The target is a bacterial acylphosphatase, and the binder is a nanobody (VHH); both are numbered sequentially along the chains shown here.

Target sequence: MDAQSTAEVRAHAFVHGRVQGVGFRNFVLQTARRLGLKGWARNRINGTVEVVAQGPKPAVEALLKALERGPALAYVTQVEVSWETPQPNEQTPFSLRATR

Starting nanobody sequence: QVQLVESGGGSVQAGGSLRLSCAASGSTSSINTVGWFRQAPGKEREGVAALLKEYDYTYYANSVKGRFTVSLDNAKNTVYLQMNSLKPEDTALYYCAASSDRDKITLREGFYDYWGQGTQVTVSA

The structures below are computed models, and every gain or loss in binding is a prediction, not a measurement.

## Trial 1: Y57F

The first change was made to the starting design, in CDR2 of the nanobody. There Y57 lay across a patch formed by two elements of the target: E61 and L64 on a helix, and V81 and W83 on a strand. Y57F keeps the aromatic ring and removes only the hydroxyl.

The design was expected to reduce affinity by a large margin, so the starting design remained the best so far. F57 could not be placed reliably in the model. Its lost hydroxyl may matter in a patch that includes the acidic E61, but Y57 had shown no hydrogen bond to the target, so the contacts do not account for so large a drop.

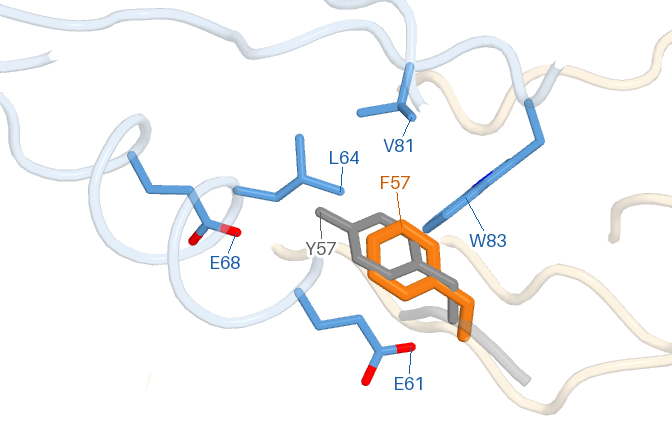
Y57F laid onto the earlier design's pose, with the old side chain in gray, the new one in orange and target residues including E61, L64, V81 and W83 in blue. The close-ups each come from a single predicted structure, whose polar contacts are dashed; some don't hold up in repeat predictions, and the text doesn't count them.

## Trial 2: D103M

D103 sits in CDR3, where its backbone was paired with the backbone of the target's W83 and its side chain lay against the same tryptophan. D103M replaces a negatively charged side chain with a longer, nonpolar one.

This design was a better predicted binder than the starting one, and M103 was carried forward. The backbone pairing with W83 survived. A nonpolar side chain is probably more at ease than an acid beside a large aromatic residue, though the model showed no new side-chain contact to confirm it.

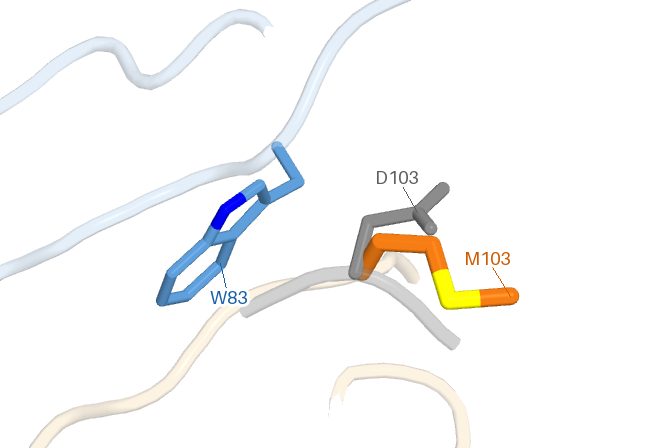
D103M, shown beside W83 of the target.

## Trial 3: Y55V with Y59S

Two CDR2 tyrosines changed together. Y55 packed against V9 and W83 of the target, while its backbone hydrogen-bonded to K57. Y59 rested on E68, Q78 and V79, and its side chain also hydrogen-bonded to the backbone of V79. Y55V and Y59S both put a much smaller side chain in place of a tyrosine.

Predicted affinity was far lower, and the best design so far kept both tyrosines. V55 held on to W83 and the backbone bond to K57 but lost V9. S59 was left with only a marginal contact to V79, and its hydrogen bond was gone. Lost aromatic surface is a likely cause, but the pair cannot show which change did more harm.

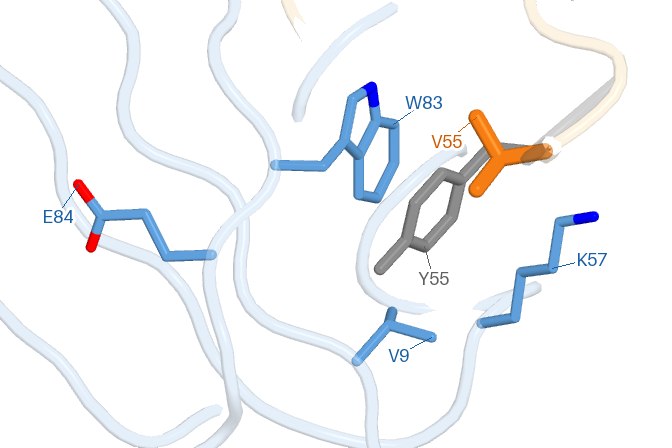
Y55V, with target residues V9, K57, W83 and E84.

## Trial 4: I105L

I105 is in the middle of CDR3. Its backbone paired with the backbone of V81 on the target strand, and its side chain packed on V81 as well. I105L is a conservative change on paper: the two side chains have the same atoms and are equally nonpolar, but they branch at different points.

The design was nonetheless a much poorer predicted binder, and I105 stayed. The model gave no dependable position for L105. Since size and polarity hardly differ, the shape of the side chain is the likeliest reason.

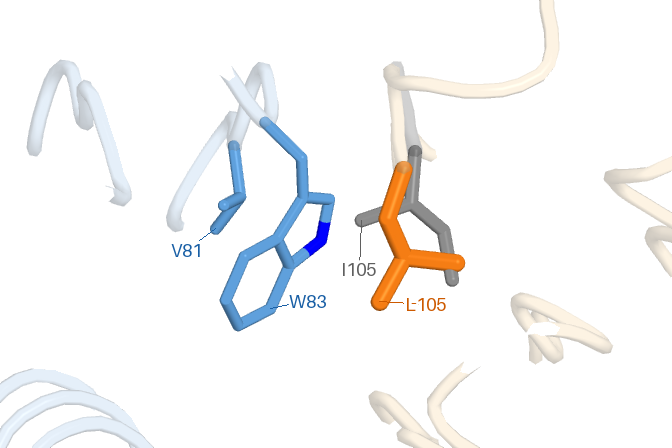
I105L, with V81 and W83 of the target.

## Trial 5: Y55M

This change returned to position 55, now by itself. In the best design so far, Y55 packed on V9 and W83 and made its backbone hydrogen bond to K57. Y55M exchanges the aromatic ring for a flexible, nonpolar chain.

Predicted affinity was far higher, and M55 joined M103 in the best design so far. M55 kept V9, W83 and the backbone bond, and also packed on K57. Elsewhere, R108 of the binder gained a hydrogen bond to the target's H16. A flexible nonpolar side chain plausibly suits a surface made of valine, tryptophan and the carbon chain of a lysine.

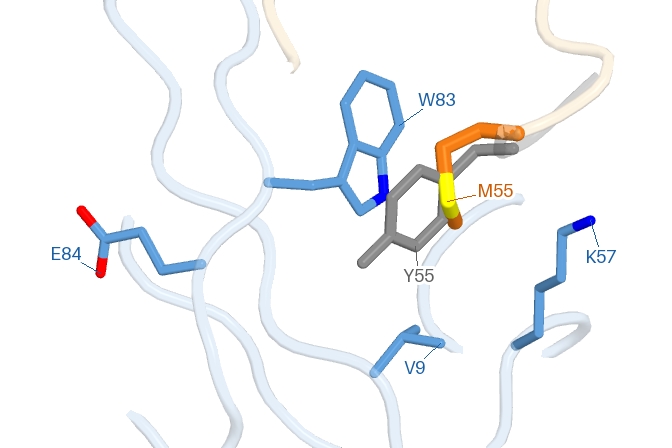
Y55M, with target residues V9, K57, W83 and E84.

## Trial 6: Y57H with R108F

One change fell in CDR2 and the other in CDR3. Y57 was packed on E61, L64 and W83 of the target. R108 hydrogen-bonded to H16, packed on E80 and formed a salt bridge with it. Y57H brings in a smaller, polar aromatic ring, while R108F gives up a positive charge for a nonpolar ring.

Together they made a better predicted binder, and both were carried forward. H57 packed on V81 and W83 and hydrogen-bonded to W83. F108 lay on H16, Q78 and E80. The binder's K104 now formed a salt bridge with E80, which may offset the loss of R108's charge, and L107 packed on Q78, although I105 lost a contact with W83. The gain belongs to the pair and cannot be divided between them.

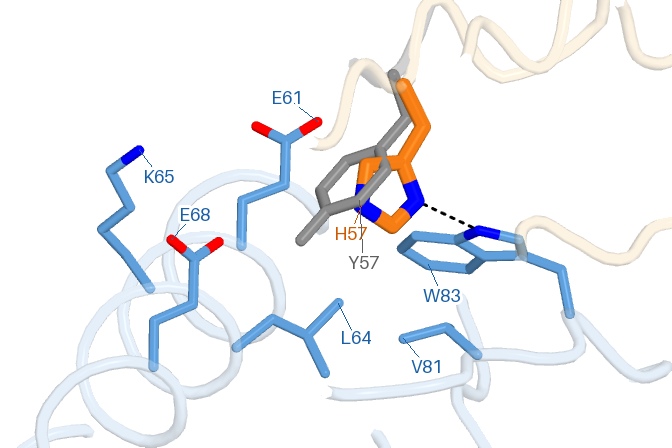
Y57H, with target residues including E61, L64, V81 and W83.

## Trial 7: I105K

At position 105, I105 was still paired with V81 through the backbone and packed on it through the side chain. I105K puts a long, positively charged side chain in that place.

The design was expected to reduce affinity greatly, so I105 was retained. K105 had no trustworthy placement in the model. A charged group is a poor match for the nonpolar V81, which is probably the main problem.

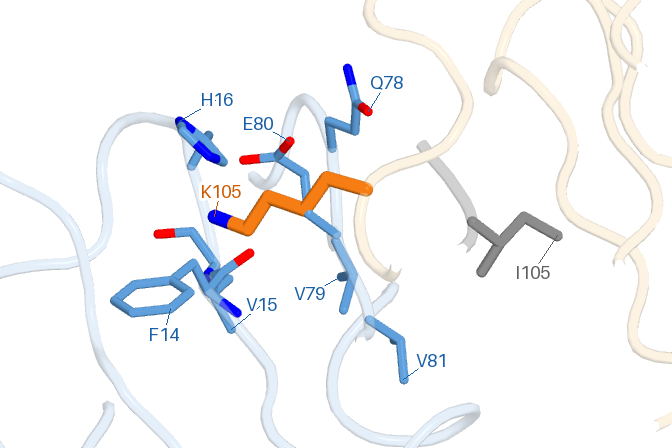
I105K laid onto the earlier design's pose, with target residues including Q78, V79, E80 and V81.

## Trial 8: I105T with F108K

Two CDR3 residues changed here. I105 made its usual backbone and side-chain contacts with V81, and F108 covered H16, Q78 and E80 of the target. I105T keeps a branched shape but adds a hydroxyl. F108K restores a positive charge at position 108.

The result was a poorer predicted binder, and the best design so far stood. T105 kept the backbone pairing but no longer packed on V81. K108 touched only E80, without a salt bridge. M55 regained contact with V9, but H57 lost its hydrogen bond to W83 and L107 its packing on Q78. Less nonpolar contact is a reasonable explanation, with the blame shared between two changes.

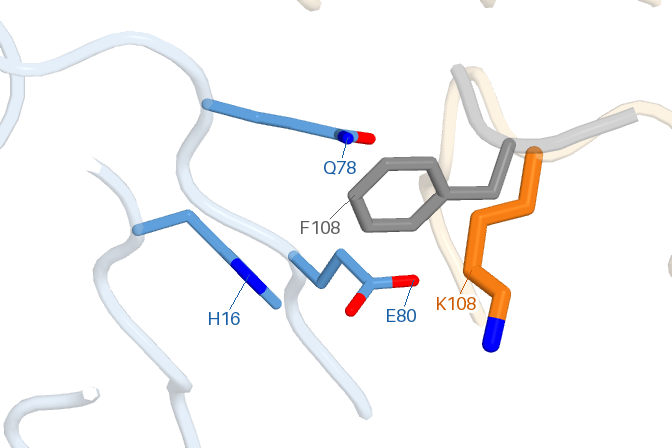
F108K, with H16, Q78 and E80 of the target.

## Trial 9: I105F

Here I105, with its backbone pairing and side-chain packing on V81, gave way to phenylalanine. I105F stays nonpolar but introduces a bulky, flat ring.

Predicted affinity was much lower, and the isoleucine was kept. The model could not settle on a position for F105. Because the new residue is also nonpolar, its size and shape are the probable obstacle.

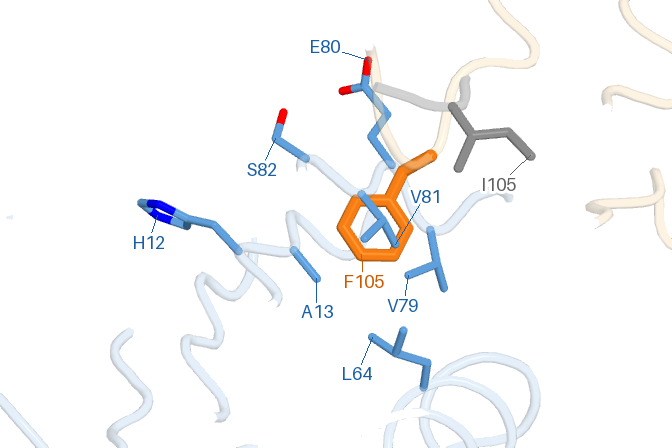
I105F laid onto the earlier design's pose, with target residues including L64, V79, E80 and V81.

## Trial 10: I105V

The same residue, in the same contacts with V81, was next replaced by its closest relative. I105V removes one carbon and keeps both the nonpolar character and the branch next to the backbone.

This design was predicted to bind about as well as the best so far, which therefore stayed in place. V105 preserved the backbone pairing with V81, though its side chain no longer packed there, and M55 gained contact with V9. The close similarity of the two side chains probably explains why so little changed.

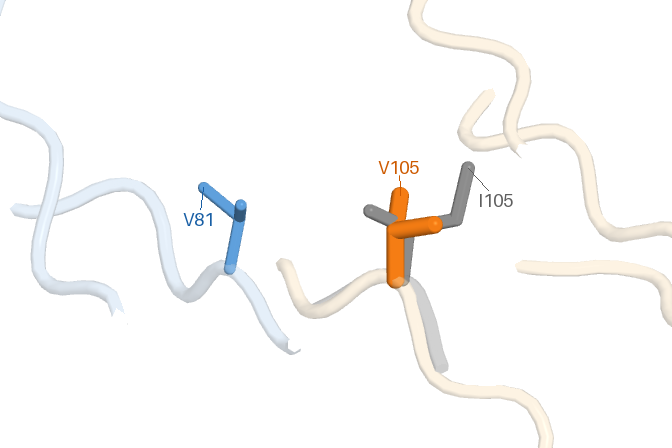
I105V, shown with V81 of the target.

## Trial 11: T106I

T106, the next residue in CDR3, hydrogen-bonded to Q78 and E80 of the target and packed on E80. T106I has a similar branched outline but replaces the hydroxyl with nonpolar carbon.

It was a far poorer predicted binder, and T106 remained. I106 was not reliably positioned. An isoleucine side chain cannot form hydrogen bonds, so it leaves two polar target residues without a partner, which is the likely reason.

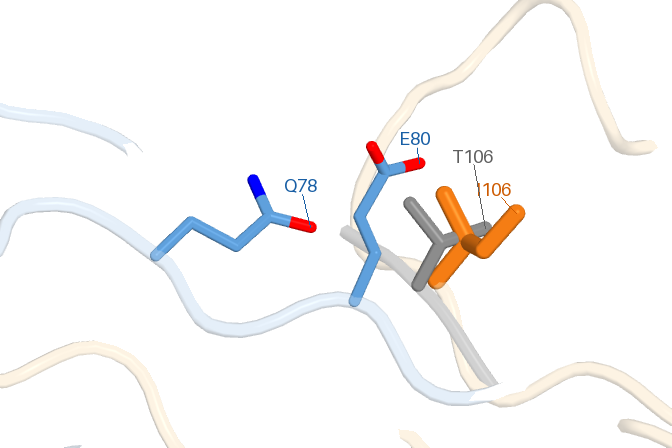
T106I laid onto the earlier design's pose, with Q78 and E80 of the target.

## Trial 12: L52P with Y59R

Both changes were in CDR2. L52 packed on W83 of the target. Y59 packed on E68, Q78 and V79, and its side chain hydrogen-bonded to the backbone of V79. L52P introduces a rigid residue, and Y59R trades an aromatic ring for a long positive charge.

The combination was expected to reduce affinity severely, and neither change was kept. Neither new side chain had a clear position in the model. Proline may have disturbed the loop, and arginine lacks tyrosine's ring, but the two effects cannot be separated here.

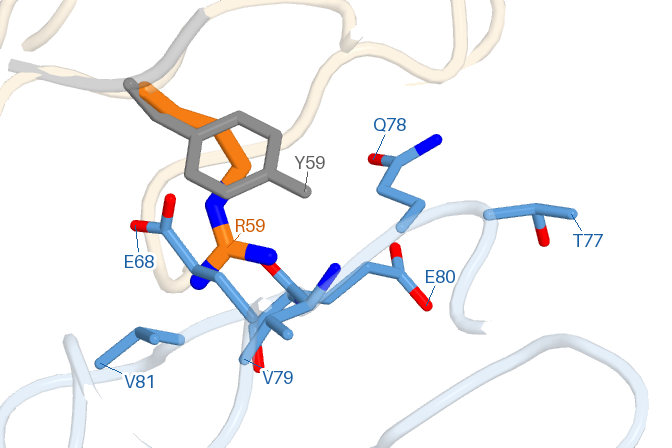
Y59R laid onto the earlier design's pose, with target residues including E68, Q78, V79 and E80.

## Trial 13: H57V

H57 now packed on V81 and W83 of the target and hydrogen-bonded to W83. H57V substitutes a small nonpolar side chain for the polar ring.

Predicted affinity was lower, though the fall was not among the largest, and H57 was retained. V57 still packed on W83 but lost V81 and the hydrogen bond. Valine has no polar group in its side chain to replace that bond, which probably explains the loss.

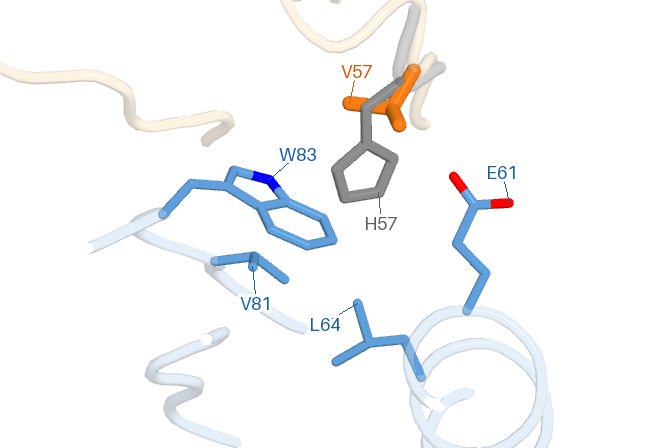
H57V, with target residues E61, L64, V81 and W83.

## Trial 14: H57I with L107S

Position 57 changed again, this time alongside CDR3. H57 made the same contacts with V81 and W83. L107 packed on Q78 of the target, and its backbone hydrogen-bonded to that residue. H57I offers a larger nonpolar side chain than valine, and L107S a small polar one.

This was a much poorer predicted binder, so the best design so far was unchanged. Neither replacement was placed with any certainty. The loss of the polar ring at 57 and of nonpolar bulk at 107 could both contribute, in unknown proportion.

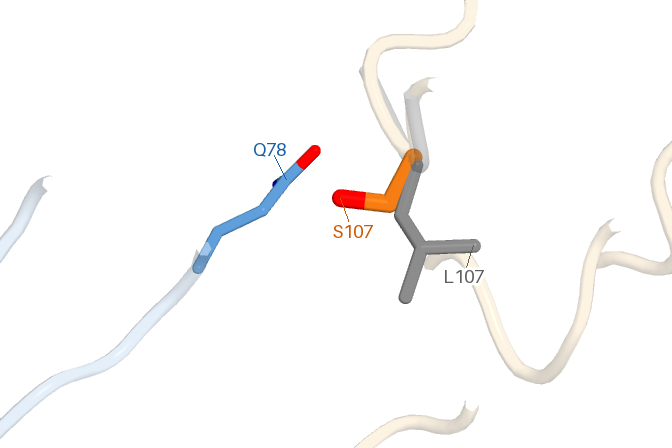
L107S laid onto the earlier design's pose, with Q78 of the target.

## Trial 15: Y59Q

Y59 still packed on E68, Q78 and V79 and hydrogen-bonded through its side chain to the backbone of V79. Y59Q, made alone, keeps a polar group but removes the aromatic ring.

Predicted affinity dropped sharply, and Y59 stayed. Q59 kept the hydrogen bond to V79 but lost all the packing. Nearby, H57 moved its contacts toward E61, giving up V81 and its hydrogen bond to W83, while M55 touched V9. The hydrogen bond alone was evidently not enough in the model, so the ring's broad contact surface probably matters.

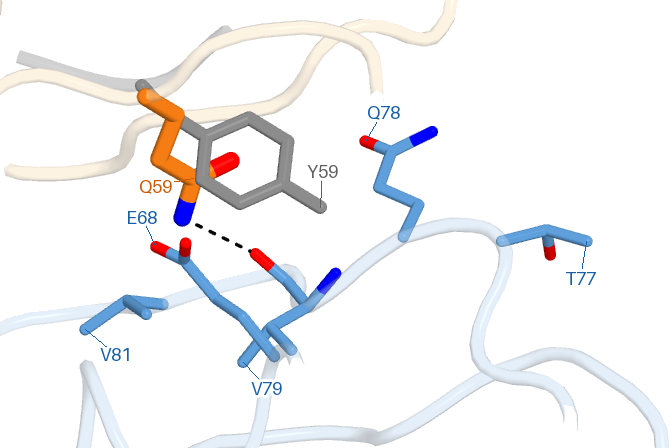
Y59Q, with target residues including E68, Q78, V79 and V81.

## Trial 16: I105S

The last change replaced I105, still paired with and packed on V81. I105S leaves a very small, polar side chain.

The design was a far poorer predicted binder, and I105 was kept. S105 had no well-defined place in the model. Serine offers little nonpolar surface to V81, which is the simplest explanation.

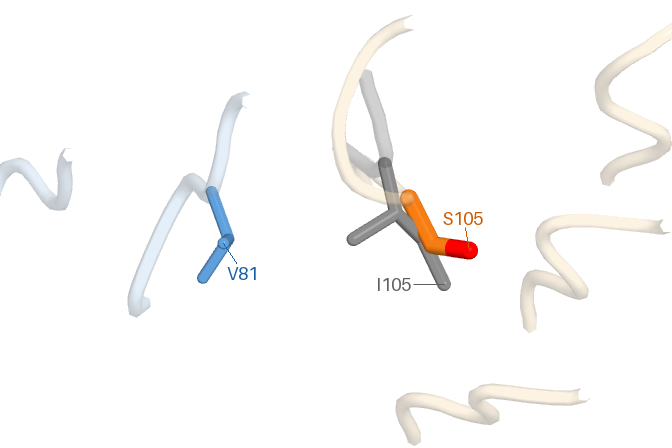
I105S laid onto the earlier design's pose, with V81 of the target.

## The final design

The overall best was the design from trial 6, which carries Y55M, Y57H, D103M and R108F. It is predicted to bind far better than the starting nanobody.

Final nanobody sequence: QVQLVESGGGSVQAGGSLRLSCAASGSTSSINTVGWFRQAPGKEREGVAALLKEMDHTYYANSVKGRFTVSLDNAKNTVYLQMNSLKPEDTALYYCAASSDRMKITLFEGFYDYWGQGTQVTVSA

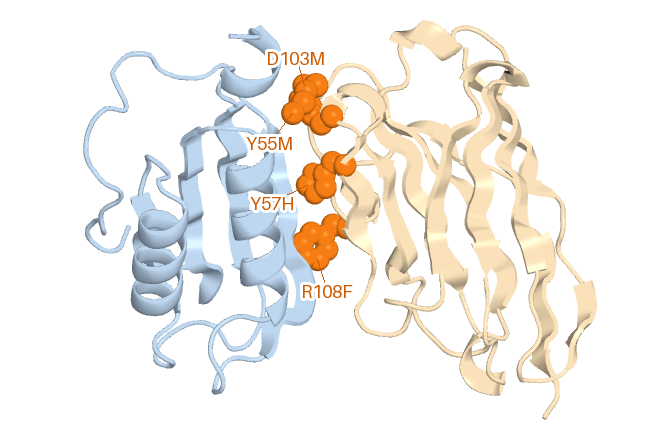
The whole final complex, with the target in pale blue, the binder in pale orange and the side chains that differ from the start as orange spheres.

## What this target wants from a binder

The predictions favor a CDR3 that pairs with the target strand through its backbone, at W83 and V81, and fills the space beside it with well-matched side chains. Position 105 is the most thoroughly tested. It favors isoleucine or valine, nonpolar and branched next to the backbone. Leucine, phenylalanine, lysine and serine were all predicted to be much worse, and threonine was worse in a pair. At 106, threonine's hydrogen bonds to Q78 and E80 appear worth keeping. At 103, methionine is favored over aspartate beside W83.

In CDR2, position 59 favors tyrosine: glutamine alone was much worse despite keeping its hydrogen bond, and serine and arginine fared badly in pairs. Position 55 favors methionine against V9, K57 and W83. Position 57 seems to want a ring with a polar group. Tyrosine served in the start and histidine in the final design, while phenylalanine and valine each lowered predicted affinity, as did isoleucine in a pair.

Some lessons are less certain. Phenylalanine at 108 came in with histidine at 57, so its own share is unknown, as are the separate effects of L52P and L107S. The unchanged K65 and K104 form salt bridges with E68 and E80 in the final model, which suggests keeping positive charge near those acids. What the predictions advise against is charge or excess bulk facing V81, loss of the ring at 59, and a purely nonpolar side chain at 57 or 106.